Interviewer: What chemical problem does this site pose?

Designer: The target, a Gfo/Idh/MocA-like oxidoreductase N-terminal domain-containing protein from Nocardia, presents greasy side chains mixed with charged groups and exposed backbone. A binder has to cover the former while leaving the latter with polar partners or water. Every structure and binding effect discussed here is computed rather than measured.

Interviewer: The target sequence is: MSTVPVALGWVHPESPALEWDMAQVRRLAQRLGYVLVWAPECSRLPLADQVRAVGAEVVIAPHPEHFDVRTLNAVMGVADIETVCPRLSFARWASSPHSGGPIFRV

The starting minibinder is: SVEEKKDAIESLIRRAISFAEKRPEEAGLAFNVITNIARNIARMVREAKESGSEDYEKYLEFEKKMLRILFKFLEKFPQFREEFLRLSQ

Folding the sequences together gives this model.
């Protein structure tokens, strides 16, 4: 059976513009063709565990600063990351060597 | 904007390096983040070149800066040199 891809929305709870950030994440999820599920701020589960639980292919956030390094590494192991502004895409690190191309050119 | 993308990426990399310096036993987490970011930068450079972007030289210079930072990281954490070489092909 085909399934609609799921995105996990994440906004850091200390965002000074939480409602604006959530609206921007929703808009990006719609533009990219994902069904959006929110990561609740009050959850104690690591974000990567939430990704696995909902079967999300991507985490969508307003900006990369919403992640700490441990969370970012864990999420990159299980999902892509998309940010709204600036608009950035980070492929999960467990991808095939052909995904995203070579690291550097000389 | 290009500057906003560069600023966000630099902030991430500096945070990853700081994490590794504070927690050397977990430097692998920082290495994974930095290499994922390096892939993203390389893609941005390729796309800028293929599209004839006026920002191509800015992205290329940014890539060179990030390579220098990665080399300094590998001097501090030489255990990742073999994996870096595999990722560089």
């Amino acid at each position: 059976m085909s399934t609609v891809p799921v995105a996990l929305g994440w906004v850091h709870p200390e965002s000074p513009a939480l409602e604006w950030d959530m609206a921007q994440v929703r808009r990006l999820a719609q533009r990219l063709g994902y069904v959006l599920v929110w990561a609740p701020e009050c959850s104690r589960l690591p974000l990567a565990d939430q990704v696995r639980a909902v079967g999300a292919e991507v985490v969508i956030a307003p900006h990369p600063e919403h992640f700490d390094v441990r969370t970012l590494n864990a999420v990159m192991g299980v999902a892509d990351i998309e940010t709204v502004c600036p608009r950035l895409s980070f492929a999960r690190w467990a991808s095939s060597p052909h995904s995203g191309g070579p690291i550097f050119r000389v | 904007s290009v500057e906003e993308k560069k600023d966000a990426i630099e902030s991430l990399i500096r945070r990853a390096i700081s994490f590794a310096e504070k927690r050397p036993e977990e430097a692998g987490l920082a290495f994974n983040v930095i290499t994922n970011i390096a892939r993203n930068i390389a893609r941005m450079v390729r796309e800028a070149k293929e599209s004839g972007s006026e920002d191509y030289e800015k992205y290329l210079e940014f890539e060179k800066k990030m390579l220098r930072i990665l080399f300094k990281f590998l001097e501090k954490f030489p255990q990742f040199r073999e994996e870096f070489l595999r990722l560089s092909q």

How does it sit?

Designer: The binder's first two helices lie across the target's helical stretch around Leu72 and its strand at Leu88 to Phe90. The second, third and fourth meet the target's loop at Ile103 and Phe104. Each step is compared with the reference, the best design so far.

Interviewer: What does Ile37→Val do, in the binder's second helix?

Designer: It is predicted to improve binding, and becomes the reference. Isoleucine only grazes the target's Phe90, whereas valine rests against it, and the binder's Arg15 gains a hydrogen bond to the target's Pro64 backbone. The smaller side chain may let the helices seat more closely.

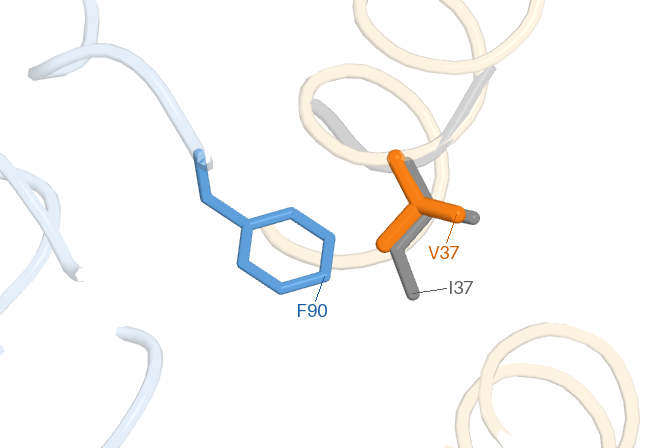
Ile37→Val beside the target's Phe90, with the old side chain gray, the new one orange and target residues blue. These views use one predicted model apiece and draw its polar contacts as dashes; the description keeps to bonds found in a majority of the models.

Interviewer: And Arg15→Lys + Glu63→Gln + Gln89→Asn?

Designer: Predicted affinity is lower. Arg15 bonds to the target's backbone at Pro64 and Phe67; lysine, lacking the broad guanidinium group, keeps only Phe67, though it touches Val69. Binder position 63 loosens from the target's Phe104, position 89 stays peripheral, and Val37 loses Phe90. Any of these could contribute.

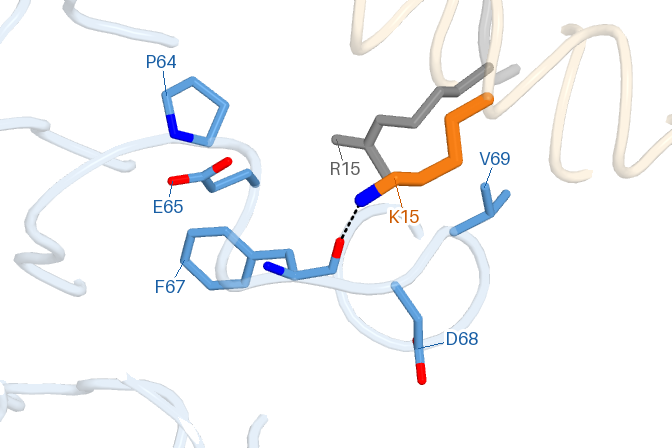
Arg15→Lys with the target's Pro64, Phe67 and Val69.

Interviewer: What about Val33→Thr, in the second helix?

Designer: That design is less likely to bind, by the model. Valine nestles against the target's Leu72 and Asn73. Threonine hydrogen-bonds to Asn73 but gives up that packing, and the binder's Asn36 and Val37 lose contacts too. A hydroxyl seems a poor trade for a methyl here.

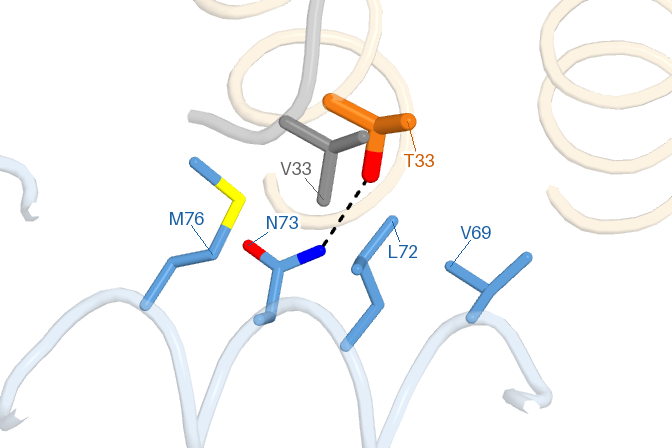
Val33→Thr with the target's Leu72 and Asn73.

Interviewer: How does Glu4→Gln + Ile9→Trp + Leu29→Phe fare?

Designer: It is predicted to impair binding. Each new side chain adds contact with the target: Gln4 with Pro86, Trp9 with Phe90, Phe29 with Arg70. Yet the binder's Val37 leaves Phe90, and its Arg43 loses the Ser89 backbone. The added bulk may displace existing interactions.

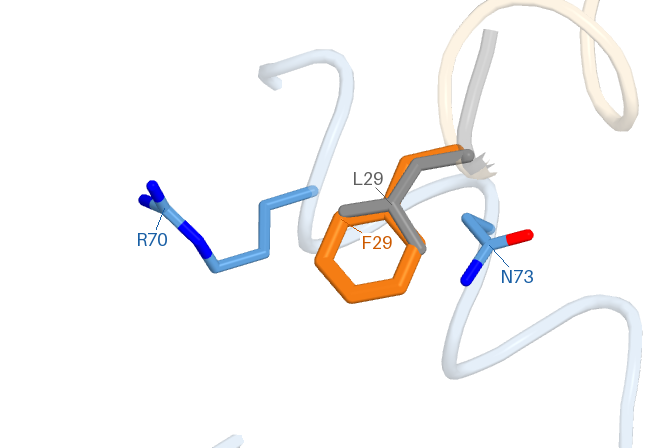
Leu29→Phe with the target's Arg70 and Asn73.

Interviewer: What comes of Glu63→Arg, in the third helix?

Designer: Predicted affinity is essentially unchanged, so the reference stays. Glutamate leans on the target's Phe104; arginine bonds to its backbone and reaches Val106. The contacts don't explain why this brings no gain.

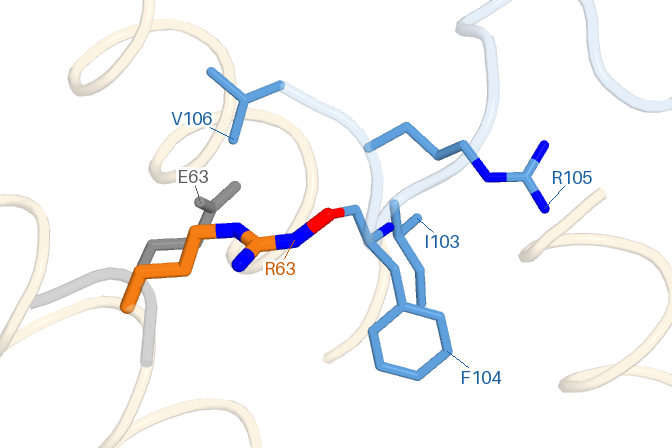
Glu63→Arg with the target's Phe104 and Val106.

Interviewer: And Ala30→Val + Asn36→Ile + Val37→Tyr?

Designer: The design is much less likely to bind, by the model, and has no reliable placement. In the reference, Ala30 is near the target's Val69, Asn36 touches Met76 and bonds to the Ala91 backbone, and Val37 meets Phe90. Isoleucine's side chain cannot make that bond and tyrosine may crowd the interface, but neither is tested alone.

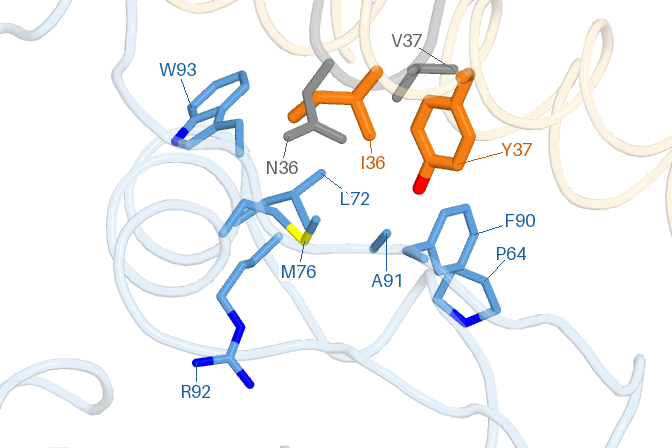
Asn36→Ile + Val37→Tyr with the target's Met76, Phe90 and Ala91.

Interviewer: What does Glu63→Lys do?

Designer: Predicted binding holds level, and the reference stands. Lysine keeps glutamate's contact with the target's Phe104 and adds a bond to its backbone. As with arginine, reversing the charge appears to matter little here.

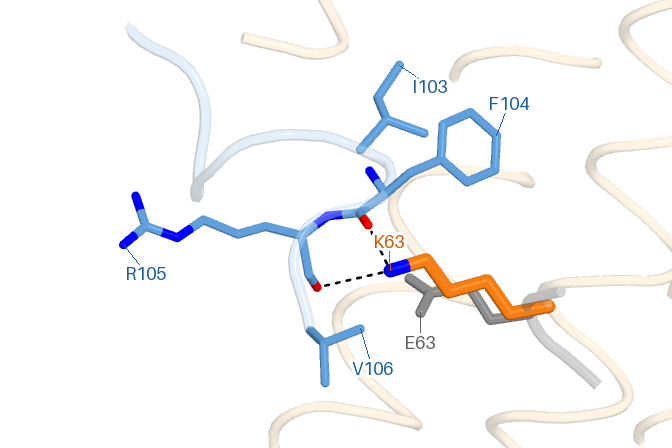
Glu63→Lys with the target's Phe104.

Interviewer: What about Arg23→His + Leu29→Gln + Ala38→Leu?

Designer: Predicted affinity is higher, and all three enter the reference. Histidine removes a positive charge near the target's Arg70, plausibly easing repulsion. Where Leu29 simply touches the target's Asn73, glutamine also hydrogen-bonds to it and lies along Arg70. Leu38 offers the target's Phe104 more hydrocarbon than alanine does. The credit can't be divided.

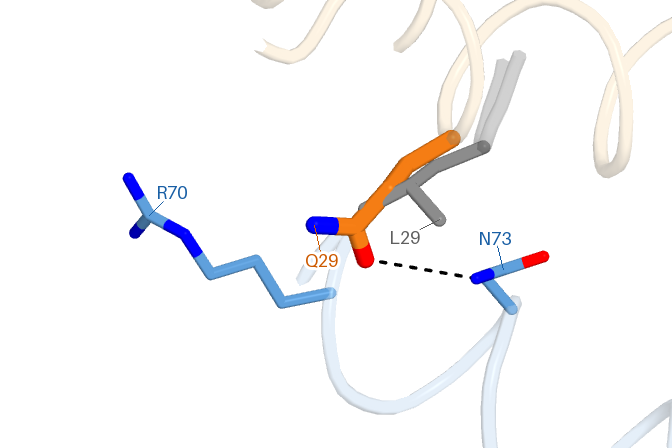
Leu29→Gln with the target's Arg70 and Asn73.

Interviewer: And Arg39→Lys, in the second helix?

Designer: It makes no appreciable predicted difference and isn't kept. Arginine bonds to the target's backbone at Ala91 and Arg92 while touching Ile103. Lysine drops those bonds but lies against Trp93 and Ile103, so packing may compensate.

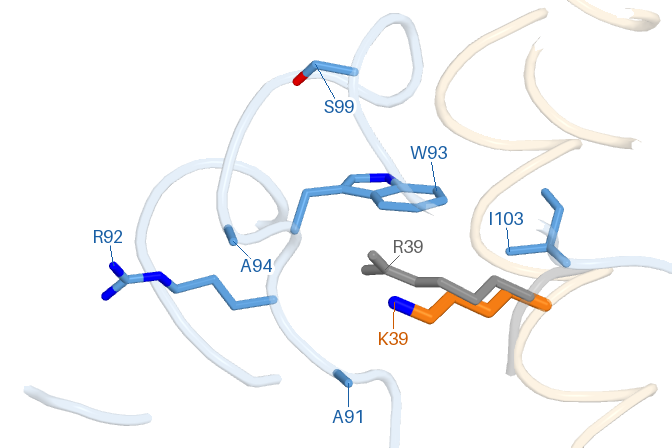
Arg39→Lys with the target's Ala91, Arg92, Trp93 and Ile103.

Interviewer: How about Lys5→Ile + Gln29→Asn + Leu87→Ile?

Designer: Together they are predicted to impair binding. Ile5 still touches the target's Leu88. The shorter Asn29 keeps the bond to Asn73 but no longer reaches Arg70. In the fourth helix, Ile87 loses leucine's hold on the target's Ile103, perhaps because it branches differently.

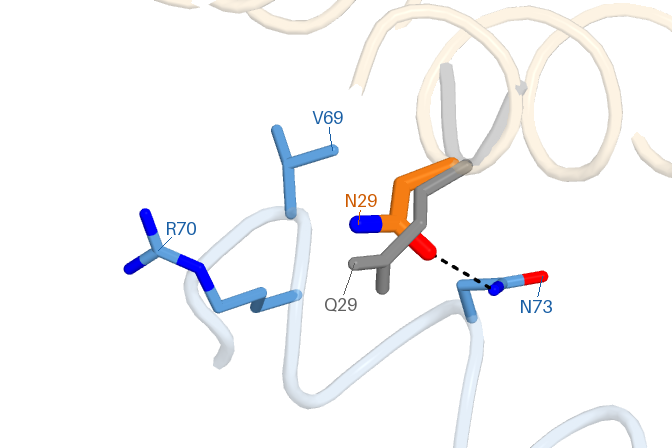
Gln29→Asn with the target's Arg70 and Asn73, the old binder laid onto the new pose.

Interviewer: What happens with Val37→Ile + Asn40→Glu + Phe84→Trp?

Designer: Predicted affinity is lower. Ile37 and Glu40 both still touch the target's Phe90, but glutamate cannot donate asparagine's hydrogen bond to the Ala91 backbone. Trp84 loses the target's Phe104. The binder's Arg15 also releases Pro64, consistent with the earlier design carrying Ile37.

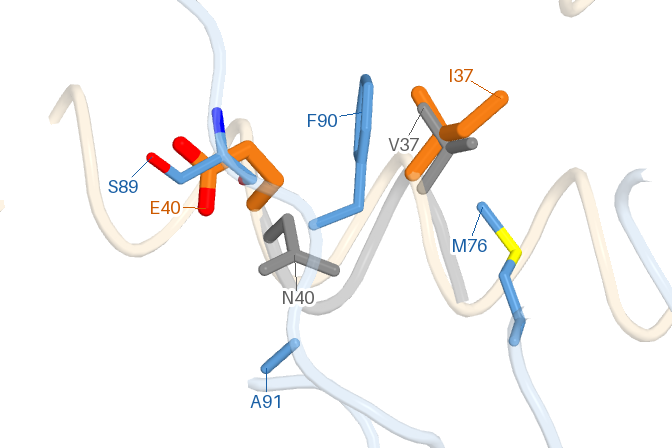
Asn40→Glu + Val37→Ile with the target's Phe90 and Ala91.

Interviewer: And Phe19→Ala, in the first helix?

Designer: By the model, it is less likely to bind. The ring covers the target's Val69 and Arg70, while alanine reaches only Val69. The binder's Gln29 and Arg39 also lose hydrogen bonds, suggesting that the ring helps steady the wider interface.

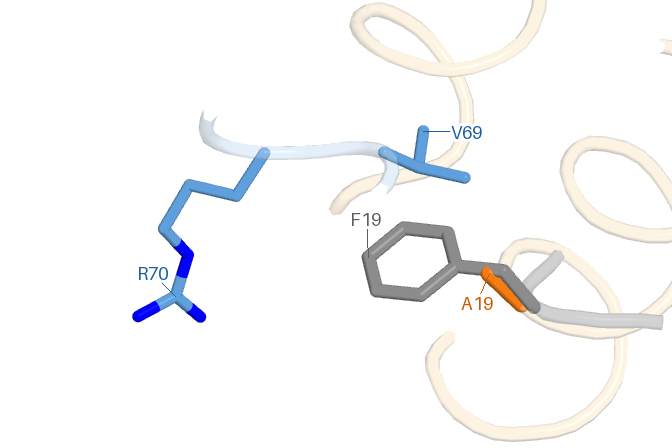
Phe19→Ala with the target's Val69 and Arg70.

Interviewer: What about Lys5→Arg, in the same helix?

Designer: Predicted affinity stays about the same, as does the reference. Both side chains lie on the target's Leu88, and arginine adds a bond to the Arg87 backbone. At this edge, water may be an equally good partner.

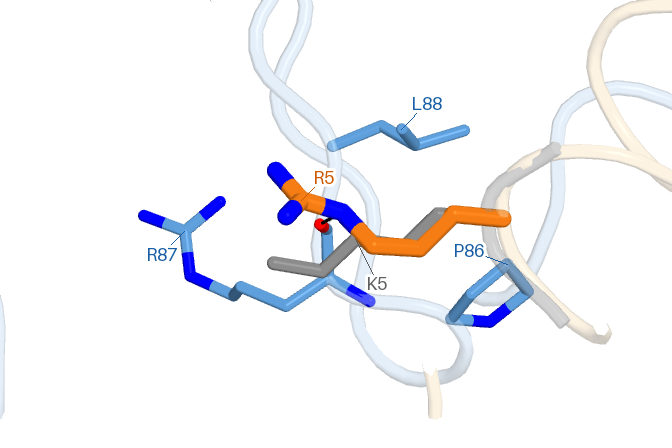
Lys5→Arg with the target's Arg87 and Leu88.

Interviewer: And Phe19→Tyr + Glu26→Val + Asn40→Leu?

Designer: The prediction hardly moves, so they aren't adopted. Tyr19 keeps the target's Val69 but not Arg70, and Val26 forfeits the salt bridge to Arg70. Leu40 exchanges the Ala91 backbone bond for nonpolar contact spanning the target's Leu88 and Phe90. Better burial may offset the polar losses, which include the binder's Gln29 bond to Asn73.

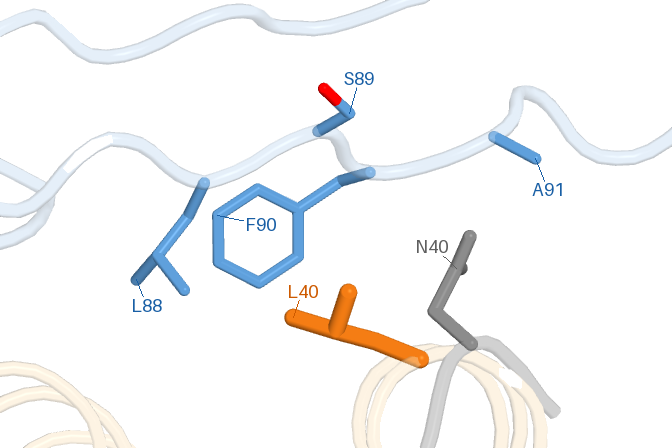
Asn40→Leu with the target's Leu88, Phe90 and Ala91.

Interviewer: What does Val33→Lys + Arg39→Leu + Phe84→Gln do?

Designer: Predicted affinity is far lower, and the model finds no dependable arrangement. Lysine would put a charge where valine meets the target's Leu72, leucine cannot make arginine's backbone bonds, and glutamine removes the ring beside the target's Phe104. Burying the charge could be costly, though the causes can't be separated.

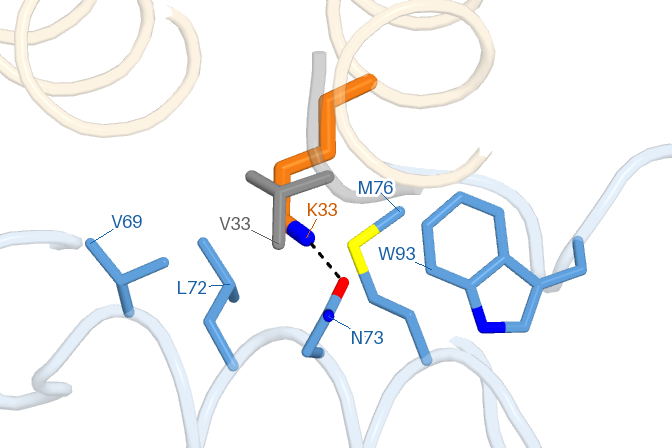
Val33→Lys with the target's Leu72 and Asn73.

Interviewer: How does Ala8→Glu + Gln29→Arg + Leu87→Glu fare?

Designer: It is predicted to impair binding severely, leaving the placement uncertain. Judging from the reference, Glu8 would press a charge against the target's Pro64 and Pro86, Glu87 another against Ile103, and Arg29 would face the like-charged Arg70. Each is a plausible cause.

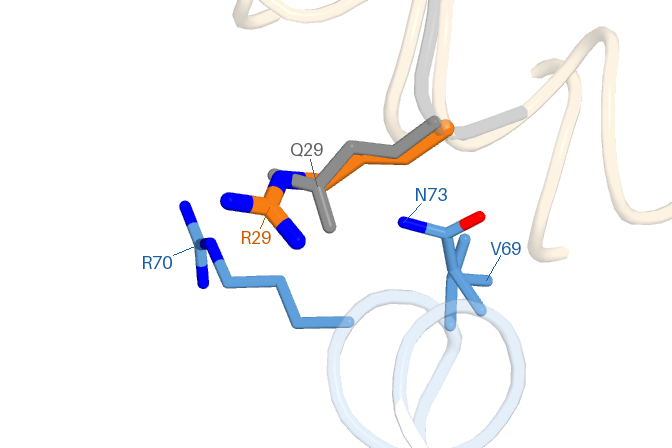
Gln29→Arg with the target's Arg70 and Asn73, the variant laid onto the earlier design's pose.

Interviewer: And Leu12→Met + Gln29→Gly + Ser88→Tyr?

Designer: The design is about as likely to bind, by the model, and isn't kept. Met12 retains the target's Pro64 and Leu72 and extends to Phe90. Gly29 gives up the Asn73 bond, and Tyr88 loses serine's contact with the target's Phe104. Gains may mask losses, but Gln29 appears dispensable in this combination.

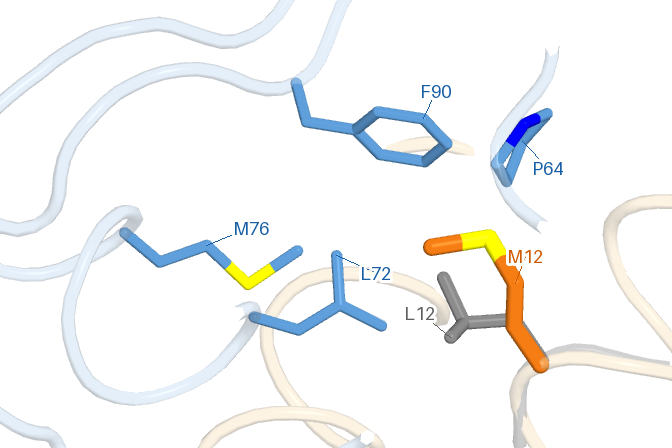
Leu12→Met with the target's Pro64, Leu72 and Phe90.

Interviewer: Which design is best overall?

Designer: The one carrying Arg23→His + Leu29→Gln + Ile37→Val + Ala38→Leu. Its predicted affinity is far higher than the start's, and its interface is confidently modelled.

Its sequence is: SVEEKKDAIESLIRRAISFAEKHPEEAGQAFNVITNVLRNIARMVREAKESGSEDYEKYLEFEKKMLRILFKFLEKFPQFREEFLRLSQ

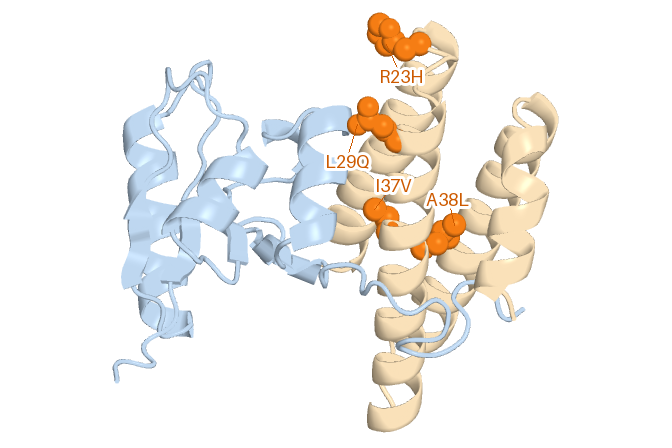
The final complex, target pale blue and binder pale orange, with side chains that differ from the start as orange spheres.

Interviewer: What does this target want from a binder?

Designer: The predictions favor small nonpolar side chains at the centre, with valine at binder position 33 against the target's Leu72 and at 37 against Phe90, and a large ring at 19 over Val69. The best design also meets the target's prolines with Ala8 and Leu12, and its Ile103 and Phe104 with Leu38, Phe84 and Leu87. It serves exposed backbone with donors at Arg15, Asn36 and Arg43, and places His23 and Gln29 by the target's Arg70. That evidence comes from contacts and grouped replacements, so it is less certain.

Binder positions 5, 39 and 63 tolerate the long charged alternatives tried, and an extra hydrogen bond alone promises little. The predictions disfavor a polar residue at 33 or alanine at 19 and, more tentatively, extra bulk at 37, charges against nonpolar patches, and positive charge beside the target's Arg70.